Q: The target is a YgjP-like metallopeptidase domain-containing protein from Desulfobacter: MQGIRRFFPASPKGWEYDLVYKRIRHIYFRIYPDKKIVRISAPSQITPQTLERAIQAKSAWLMEKMNALGNVPLPSNPWPAMKDSCSCMVWGRQRPVVRGALNSRPGICLTTESEIIIRVPSDFDAKKEETLWNRWLRSLLTERIQILLEKWQPVMGVEPSEVRLKKMKTRWGSCNTIVRRIWINAVLVHLEPCLLEYVLVHELVHLLEPGHTKRFYQIMETYLPDWKIKESRLNQIALRQCLSN

The starting binder is a nanobody: QVQLVETGGGLVQPGGSLRLSCTASGFGLPPFGENWVRQAPGKGLEWLSGILVIGGKTYYADSVKGRFTISRDNAKNTLYLQMNSLQPDDTAVYFCAKSTHFVAPSSGNVDAFDYWGQGTQVTVSS

Computed backbone of the complex, before any changes:
């Protein structure tokens, strides 16, 4: 059923309104930044005049929220709680963090029982522990990237010159097609491994087709037919980080 | 901090052999790739060989393929380069270098390596 779109307020580019009638007493506005949709849930017996007034009364608030959420920052490393933390998200699973006895040298490992064991000298301050932690996370991500490159390079017939990691504020990855260098967002180590695969394949496709053209998406479809699901999942993760501010 | 120390250099006659060692010490990231690079007198850096930590796959520059063998001993955290059939143009300072990210072995991109040793001299002369 087509909604009452003709009196919806203006929206930023890419945003749409979705009107749904339910057995509820009040009008609710819910923003889904991942799909750029504002869902308006209205009582099934509401008059058009009452609905229009409610939407009009919210127009400034909706514009403000759509603009603010259109530039959602990506998730960050949760280390600041590591001193007293009992768990951390790694490869899409919340994993217990346990301090182990120092037997030989400092280090961190992920056990086969899905625990993170950290071994640090008693004289490490919080900064040294954070450095050890961040280096360990980078090593996990780099290891997985090697495995993925061994899988995808021969299949796609591509070879980047290097793949580097950094924290990125607005992107999951990027590709400089001239020097053939790929950057991967370091926060991906916290997410499901299939999302890292999607990002890496996306950046590898740029070595075949630099722009986001029709050909780019045809290549994406060939190698990862479910890529839209992965893209939507990443957009949701970025938006949940923003909404929890 | 990571420190790399090369040993095993020296003087050898043409046709001879040497085995270089690179020992890592200190606190740091596990390497992703470990490499040998050389610098002949008055020349630039030349990538020779690399080994990936995961899987142990090895790579060689055409100039040394068949004569040089890269290997590592994980228990001793030591990288090796076995050099056979040495010739006078193999005379150089030999460095081990390590990366903490993927660097394509065929790229010859020594600028991407994160850690370097001080080098060991190899002289091939009769």
């Amino acid at each position: 059923m087509q909604g009452i779109r003709r009196f919806f307020p203006a929206s930023p580019k890419g945003w749409e309104y979705d009107l749904v009638y339910k057995r509820i007493r009040h009008i609710y506005f819910r923003i889904y930044p991942d799909k750029k949709i504002v869902r308006i849930s209205a009582p099934s017996q509401i008059t058009p005049q009452t609905l229009e007034r409610a939407i009009q009364a919210k127009s400034a608030w909706l514009m403000e929220k759509m603009n603010a959420l259109g530039n959602v920052p990506l998730p960050s490393n949760p280390w600041p709680a590591m001193k007293d933390s009992c768990s951390c998200m790694v490869w899409g699973r919340q994993r217990p963090v346990v301090r182990g006895a120092l037997n030989s040298r400092p280090g961190i490992c992920l056990t086969t029982e899905s625990e993170i064991i950290i071994r640090v000298p008693s004289d490490f301050d919080a900064k040294k522990e954070e450095t050890l932690w961040n280096r360990w996370l980078r090593s996990l991500l780099t290891e997985r990237i090697q495995i993925l490159l061994e899988k995808w390079q021969p299949v796609m017939g591509v070879e980047p010159s290097e793949v580097r990691l950094k924290k990125m504020k607005t992107r999951w990855g990027s590709c400089n097609t001239i020097v053939r260098r790929i950057w991967i967002n370091a926060v991906l180590v916290h997410l499901e491994p299939c999302l890292l695969e999607y990002v890496l394949v996306h950046e590898l496709v740029h070595l075949l087709e630099p722009g986001h053209t029709k050909r780019f998406y045809q290549i994406m479809e060939t190698y990862l037919p479910d890529w839209k699901i992965k893209e939507s999942r990443l957009n949701q993760i970025a938006l949940r980080q923003c909404l929890s501010n | 901090q990571v420190q790399l120390v090369e040993t095993g250099g020296g003087l050898v006659q043409p046709g001879g052999s040497l085995r270089l060692s690179c020992t890592a010490s200190g606190f740091g990231l596990p390497p992703f790739g470990e490499n040998w690079v050389r610098q002949a007198p008055g020349k630039g850096l030349e990538w020779l060989s690399g080994i990936l930590v995961i899987g142990g796959k090895t790579y060689y520059a055409d100039s040394v393929k068949g004569r040089f063998t890269i290997s590592r001993d994980n228990a001793k955290n030591t990288l090796y380069l076995q050099m056979n059939s040495l010739q006078p143009d193999d005379t150089a300072v030999y460095f081990c270098a390590k990366s903490t990210h993927f660097v394509a072995p065929s790229s010859g991109n020594v600028d991407a390596f994160d850690y370097w040793g001080q080098g060991t001299q190899v002289t091939v002369s009769s």

How does it sit on the target?

A: Every structure and binding effect here is computed, not measured. Numbering is sequential along each chain, without an antibody scheme.

In the binder's CDR1 loop, Phe27 lies against target Pro106 and Phe124, Leu29 against target Arg135, and Phe32 against target Thr142 and Gln146. Ile54 in CDR2 meets target Glu143 and Gln146. In CDR3, His101, Phe102, Ala104 and Ser106 follow the target's loop and strand from Glu159 to Arg164.

Q: Is p.Phe27Tyr a gain-of-affinity swap for the binder?

A: No, predicted affinity is about the same. Either ring rests on target Pro106 and Phe124, and the added hydroxyl finds no new partner. The start remains the baseline, the best design so far, on which each mutant is built.

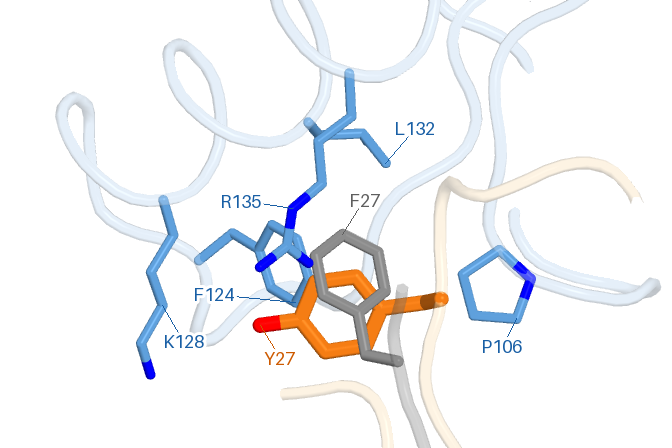
Binder p.Phe27Tyr near target Pro106 and Phe124, with the old side chain gray, the new one orange and target residues blue. In every panel, a dashed line is a polar contact in that particular model; the text follows the consensus of the predictions, so the two can differ.

Q: Does p.Phe27Asp hurt binding?

A: No, it is predicted to help. The binder gives up ring contacts with target Pro106 and Phe124 for a salt bridge to target Arg135, suggesting that pairing charges is worth more here. Asp27 joins the baseline.

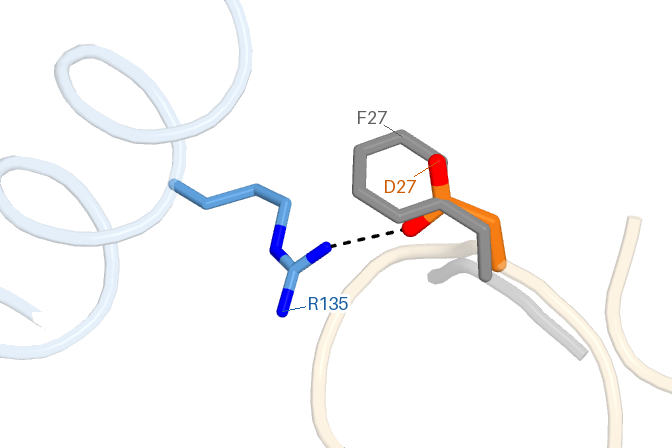
Binder p.Phe27Asp and target Arg135, with the old binder overlaid on the new pose.

Q: Is p.Phe102Tyr neutral for binding?

A: No, it's modelled as beneficial. The ring still contacts target Leu149, Pro160, Glu162 and Val163, and the backbone still hydrogen-bonds to that valine's backbone. A new hydrogen bond to target Gln153 probably supplies the gain. Tyr102 is carried forward.

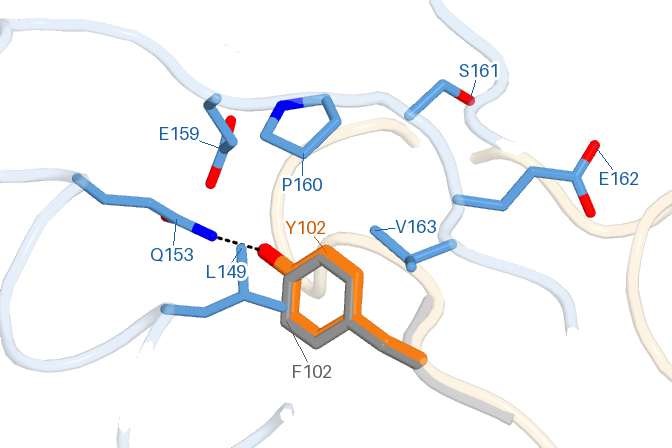
Binder p.Phe102Tyr among target Leu149, Gln153 and Val163.

Q: Briefly, how does p.Thr100Trp change binding?

A: It sharply erodes predicted binding. Threonine only grazes target Arg138, while the mutant makes a backbone hydrogen bond to it. Binder Leu29 shifts from target Arg138 to Arg135, and binder Leu52 replaces Ile54 against target Gln146. The bulky ring may be unsettling the other loops.

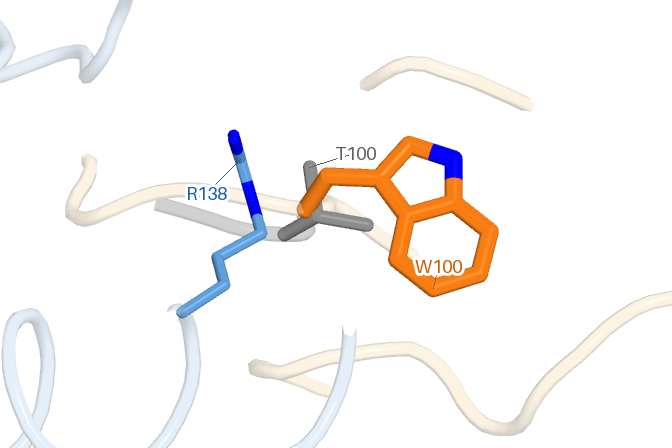
Binder p.Thr100Trp beside target Arg138.

Q: What's your verdict on p.Phe32Leu: help, hindrance or neither?

A: A predicted hindrance. Phenylalanine spans target Thr142 and Gln146, one helical turn apart. Leucine retains only the threonine contact, apparently lacking the ring's reach.

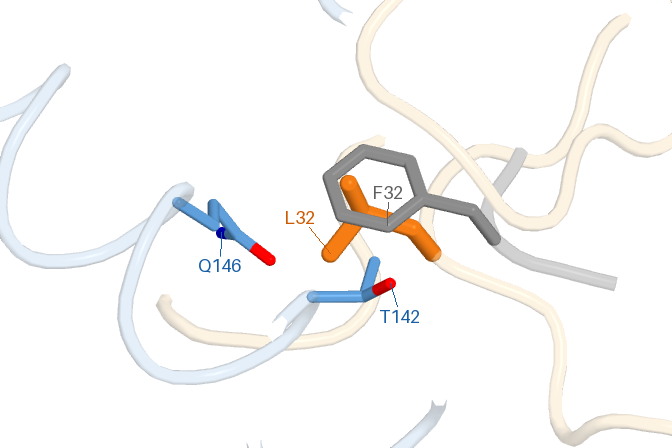
Binder p.Phe32Leu beside target Thr142 and Gln146.

Q: Suppose I introduce p.His101Tyr. What happens?

A: Computed binding decreases steeply. Histidine hydrogen-bonds to both target Glu162 and Arg164. Tyrosine lies along the same strand but bonds only to the arginine, perhaps because its longer side chain misplaces the polar group.

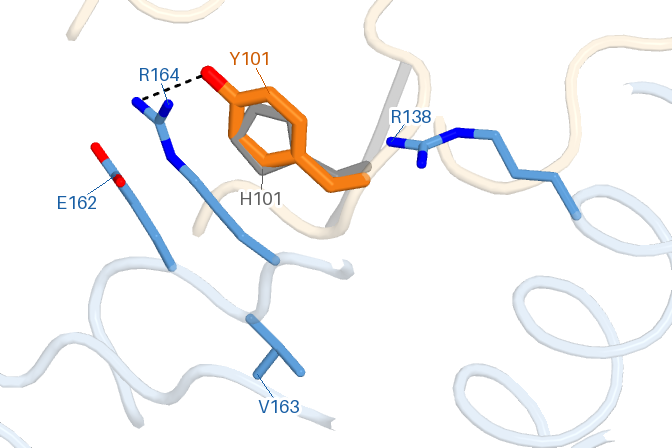
Binder p.His101Tyr with target Arg138, Glu162, Val163 and Arg164.

Q: Does p.Ile54Thr raise affinity?

A: No, it reduces predicted affinity. Threonine still touches target Glu143 but loses both the packing and the backbone hydrogen bond with target Gln146. It may be too small to seat CDR2 against the helix.

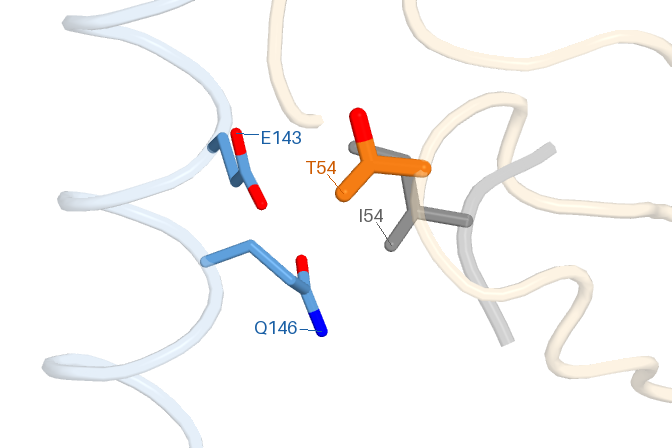
Binder p.Ile54Thr near target Glu143 and Gln146.

Q: Does p.His101Trp harm binding?

A: Yes, badly, by the prediction. The mutant has no reliable placement on the target, so its contacts can't be read. Tryptophan is plausibly too large to reproduce histidine's bonds to target Glu162 and Arg164.

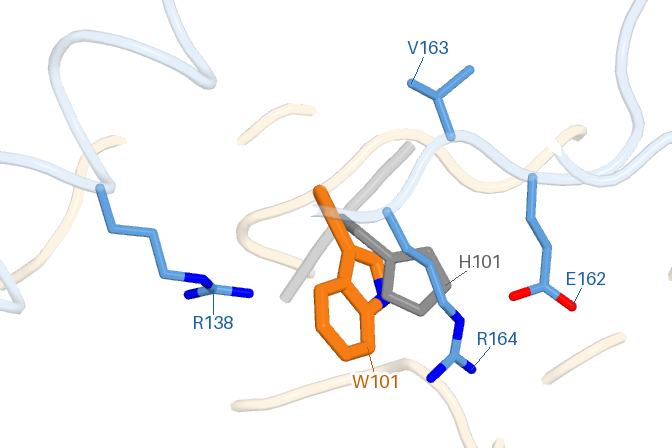
Binder p.His101Trp with target Glu162, Val163 and Arg164.

Q: Is p.Tyr102Met a neutral change?

A: No, it's predicted to be highly detrimental. How this mutant sits is uncertain. Flexible methionine has neither the ring that lies on target Leu149 and Val163 nor the hydroxyl to reach target Gln153, which may explain the drop.

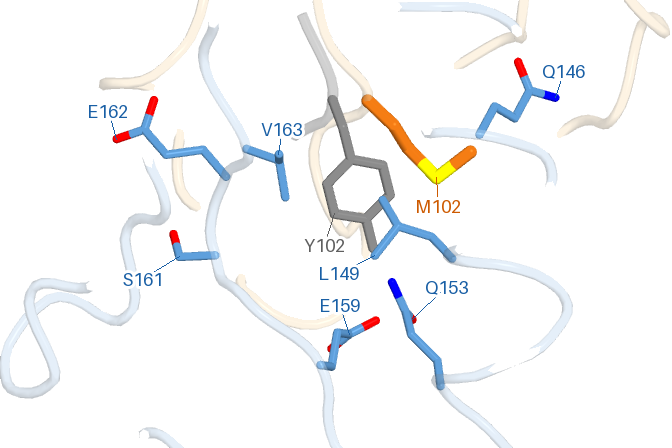
Binder p.Tyr102Met overlaid on the earlier pose, near target Leu149, Gln153 and Val163.

Q: What does p.Thr100Lys do?

A: It severely weakens modelled binding, and no dependable pose emerges. Binder Thr100 just brushes target Arg138, which could repel lysine. Since tryptophan also fares badly, size may be the shared problem.

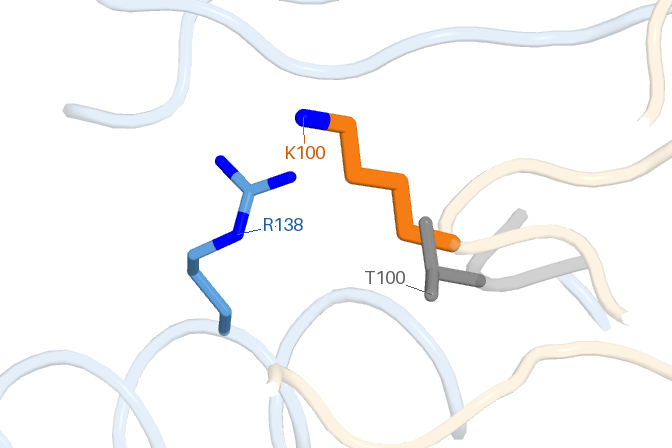
Binder p.Thr100Lys beside target Arg138.

Q: Would you call p.Leu52Gln a help, a hindrance or neither?

A: A hindrance, as computed. Leucine's glancing contact with target Gln146 becomes a hydrogen bond, and binder Leu29 gains contact with target Arg135. However, binder Asp27 loses its salt bridge to that arginine, a cost that may outweigh both gains.

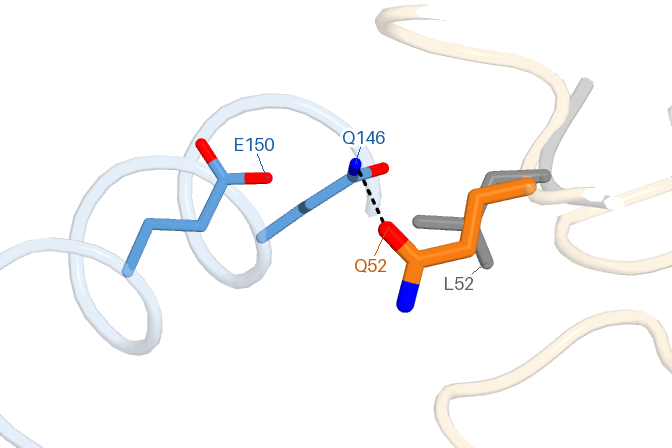
Binder p.Leu52Gln near target Gln146 and Glu150.

Q: What happens if I introduce p.Ile54Arg?

A: Predicted binding increases. Arginine leaves target Glu143 but keeps the packing and backbone hydrogen bond with target Gln146. It also lies against target Ile147 and forms a salt bridge with target Glu150. Its long stem seems to supply the packing threonine lacks while its charged tip reaches farther along the helix. Arg54 joins Asp27 and Tyr102 in the baseline.

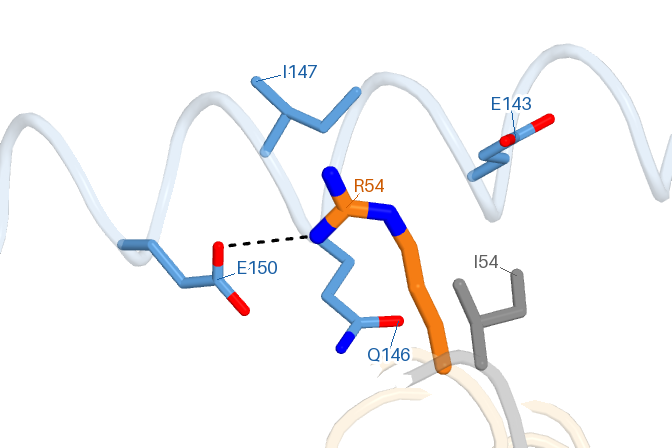
Binder p.Ile54Arg with target Glu143, Gln146, Ile147 and Glu150.

Q: On this baseline, does p.His101Tyr improve affinity?

A: No, expected affinity falls greatly. Tyrosine touches target Glu162, Val163 and Arg164 but makes neither of histidine's hydrogen bonds. Binder Asn109 gains a hydrogen bond to target Glu162, yet binder Ala112 loses contact with it, and binder Asp114 loses its salt bridge to target Arg164.

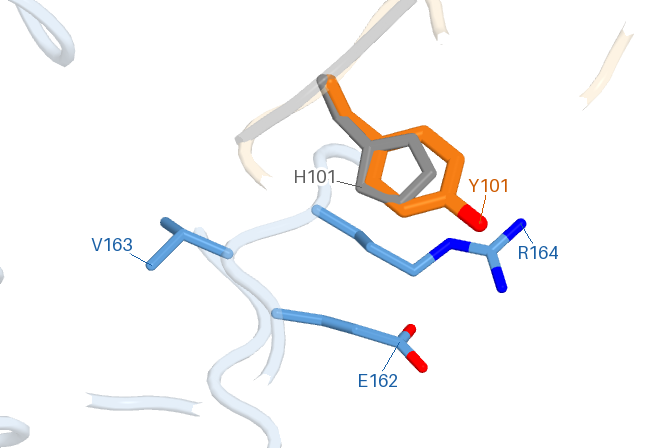
Binder p.His101Tyr against target Glu162, Val163 and Arg164.

Q: Does p.His101Asp hurt binding?

A: Yes, predicted binding suffers heavily. Aspartate forms salt bridges with target Arg138 and Arg164 but loses target Glu162 and Val163. The glutamate probably repels it, so the new charge pairs come at the expense of fit along the strand.

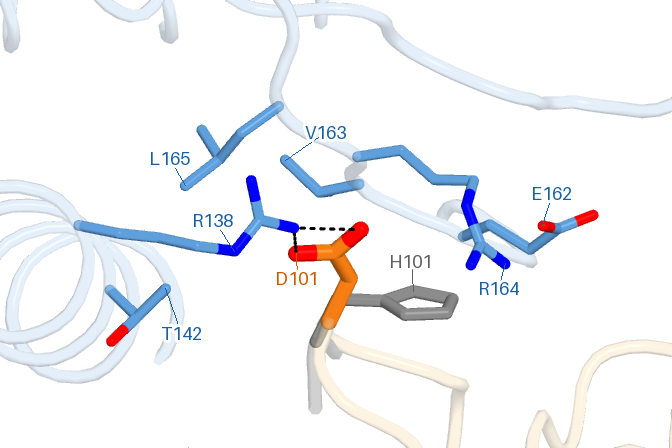
Binder p.His101Asp among target Arg138, Glu162 and Arg164.

Q: Is p.Gly28Lys neutral as far as binding goes?

A: No, it's modelled as detrimental. Glycine skims target Arg135, whereas lysine lies against target Arg105, where the like charges probably repel. Binder Pro30 gains contact with target Ser139, but binder Leu29 loses target Arg138.

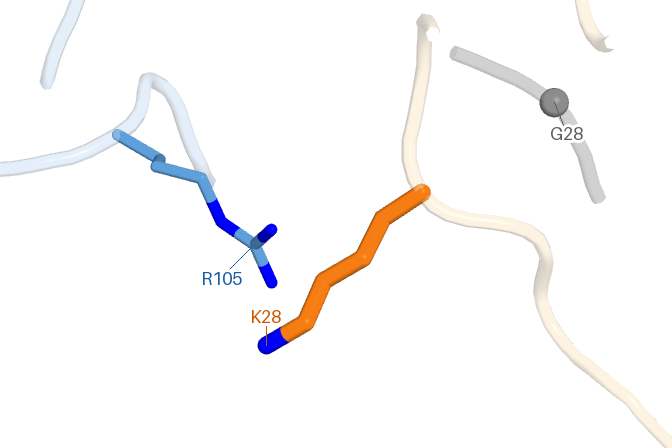
Binder p.Gly28Lys and target Arg105, with the old binder overlaid on the new pose.

Q: How, in short, does p.Asp114Glu change binding?

A: It erodes predicted binding. Aspartate's salt bridge to target Arg164 disappears, and glutamate finds no stable partner. Binder Leu29 and Ala112 also lose target Arg138 and Glu162, respectively. The charge is unchanged, so the extra length is the likely cause.

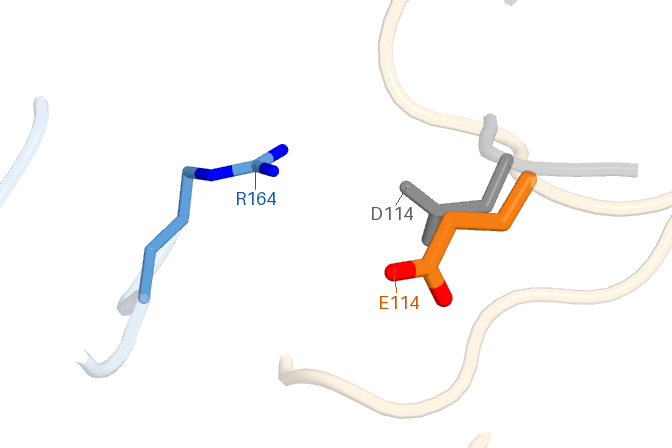
Binder p.Asp114Glu beside target Arg164.

Q: And your verdict on p.Val103Tyr: help, hindrance or neither?

A: Neither, really, in the prediction. Valine hardly reaches target Ser161, and tyrosine only brushes it and target Glu162. Binder Phe32 loses target Thr142, and binder Arg54 loses its backbone hydrogen bond to target Gln146. The contacts don't explain why this costs so little. The baseline keeps Val103.

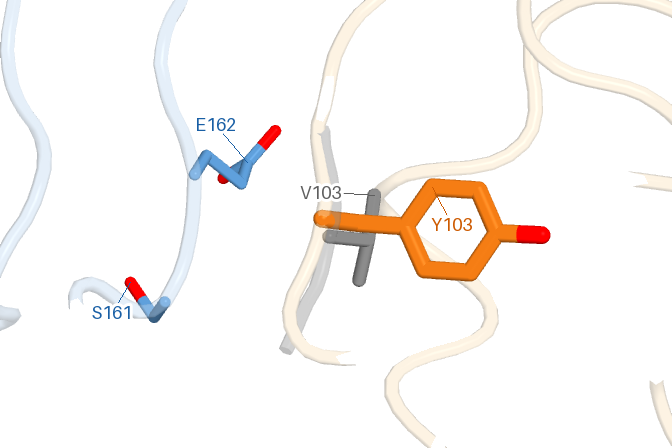
Binder p.Val103Tyr near target Ser161 and Glu162.

Q: Which design is best overall?

A: The p.Phe27Asp/p.Ile54Arg/p.Phe102Tyr mutant, which has a confidently modelled interface and is predicted to bind far better than the start: QVQLVETGGGLVQPGGSLRLSCTASGDGLPPFGENWVRQAPGKGLEWLSGILVRGGKTYYADSVKGRFTISRDNAKNTLYLQMNSLQPDDTAVYFCAKSTHYVAPSSGNVDAFDYWGQGTQVTVSS

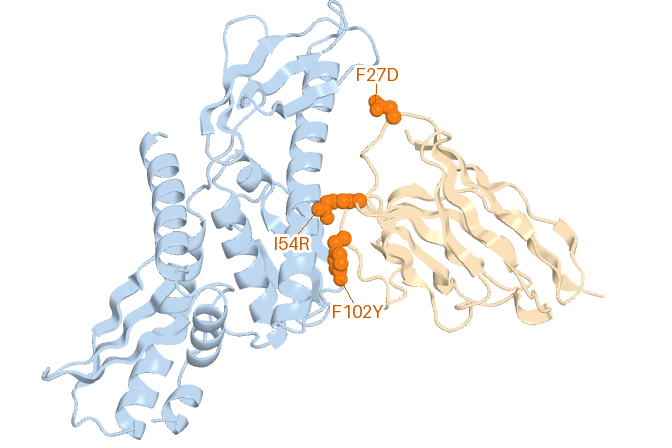
The whole complex, target pale blue and binder pale orange, with the p.Phe27Asp/p.Ile54Arg/p.Phe102Tyr side chains as orange spheres.

Q: What does this target want from a binder?

A: The predictions favor a CDR3 closely fitted to the target's loop and strand, with binder Tyr102 and Ala104 pairing backbones with target Val163 and Ser161. Binder position 102 does best with a ring whose hydroxyl reaches target Gln153, position 101 with histidine bridging target Glu162 and Arg164, and position 114 with a short acid for that arginine.

On the helical surface, they favor an acid at binder position 27 for target Arg135, an aromatic ring at 32 spanning target Thr142 and Gln146, and a long, positive side chain at 54 for target Glu150.

In the binder, they argue against large residues at 100, replacing His101, lysine at 28 and glutamine at 52. A new hydrogen bond or salt bridge tends to be favored when the surrounding polar contacts survive.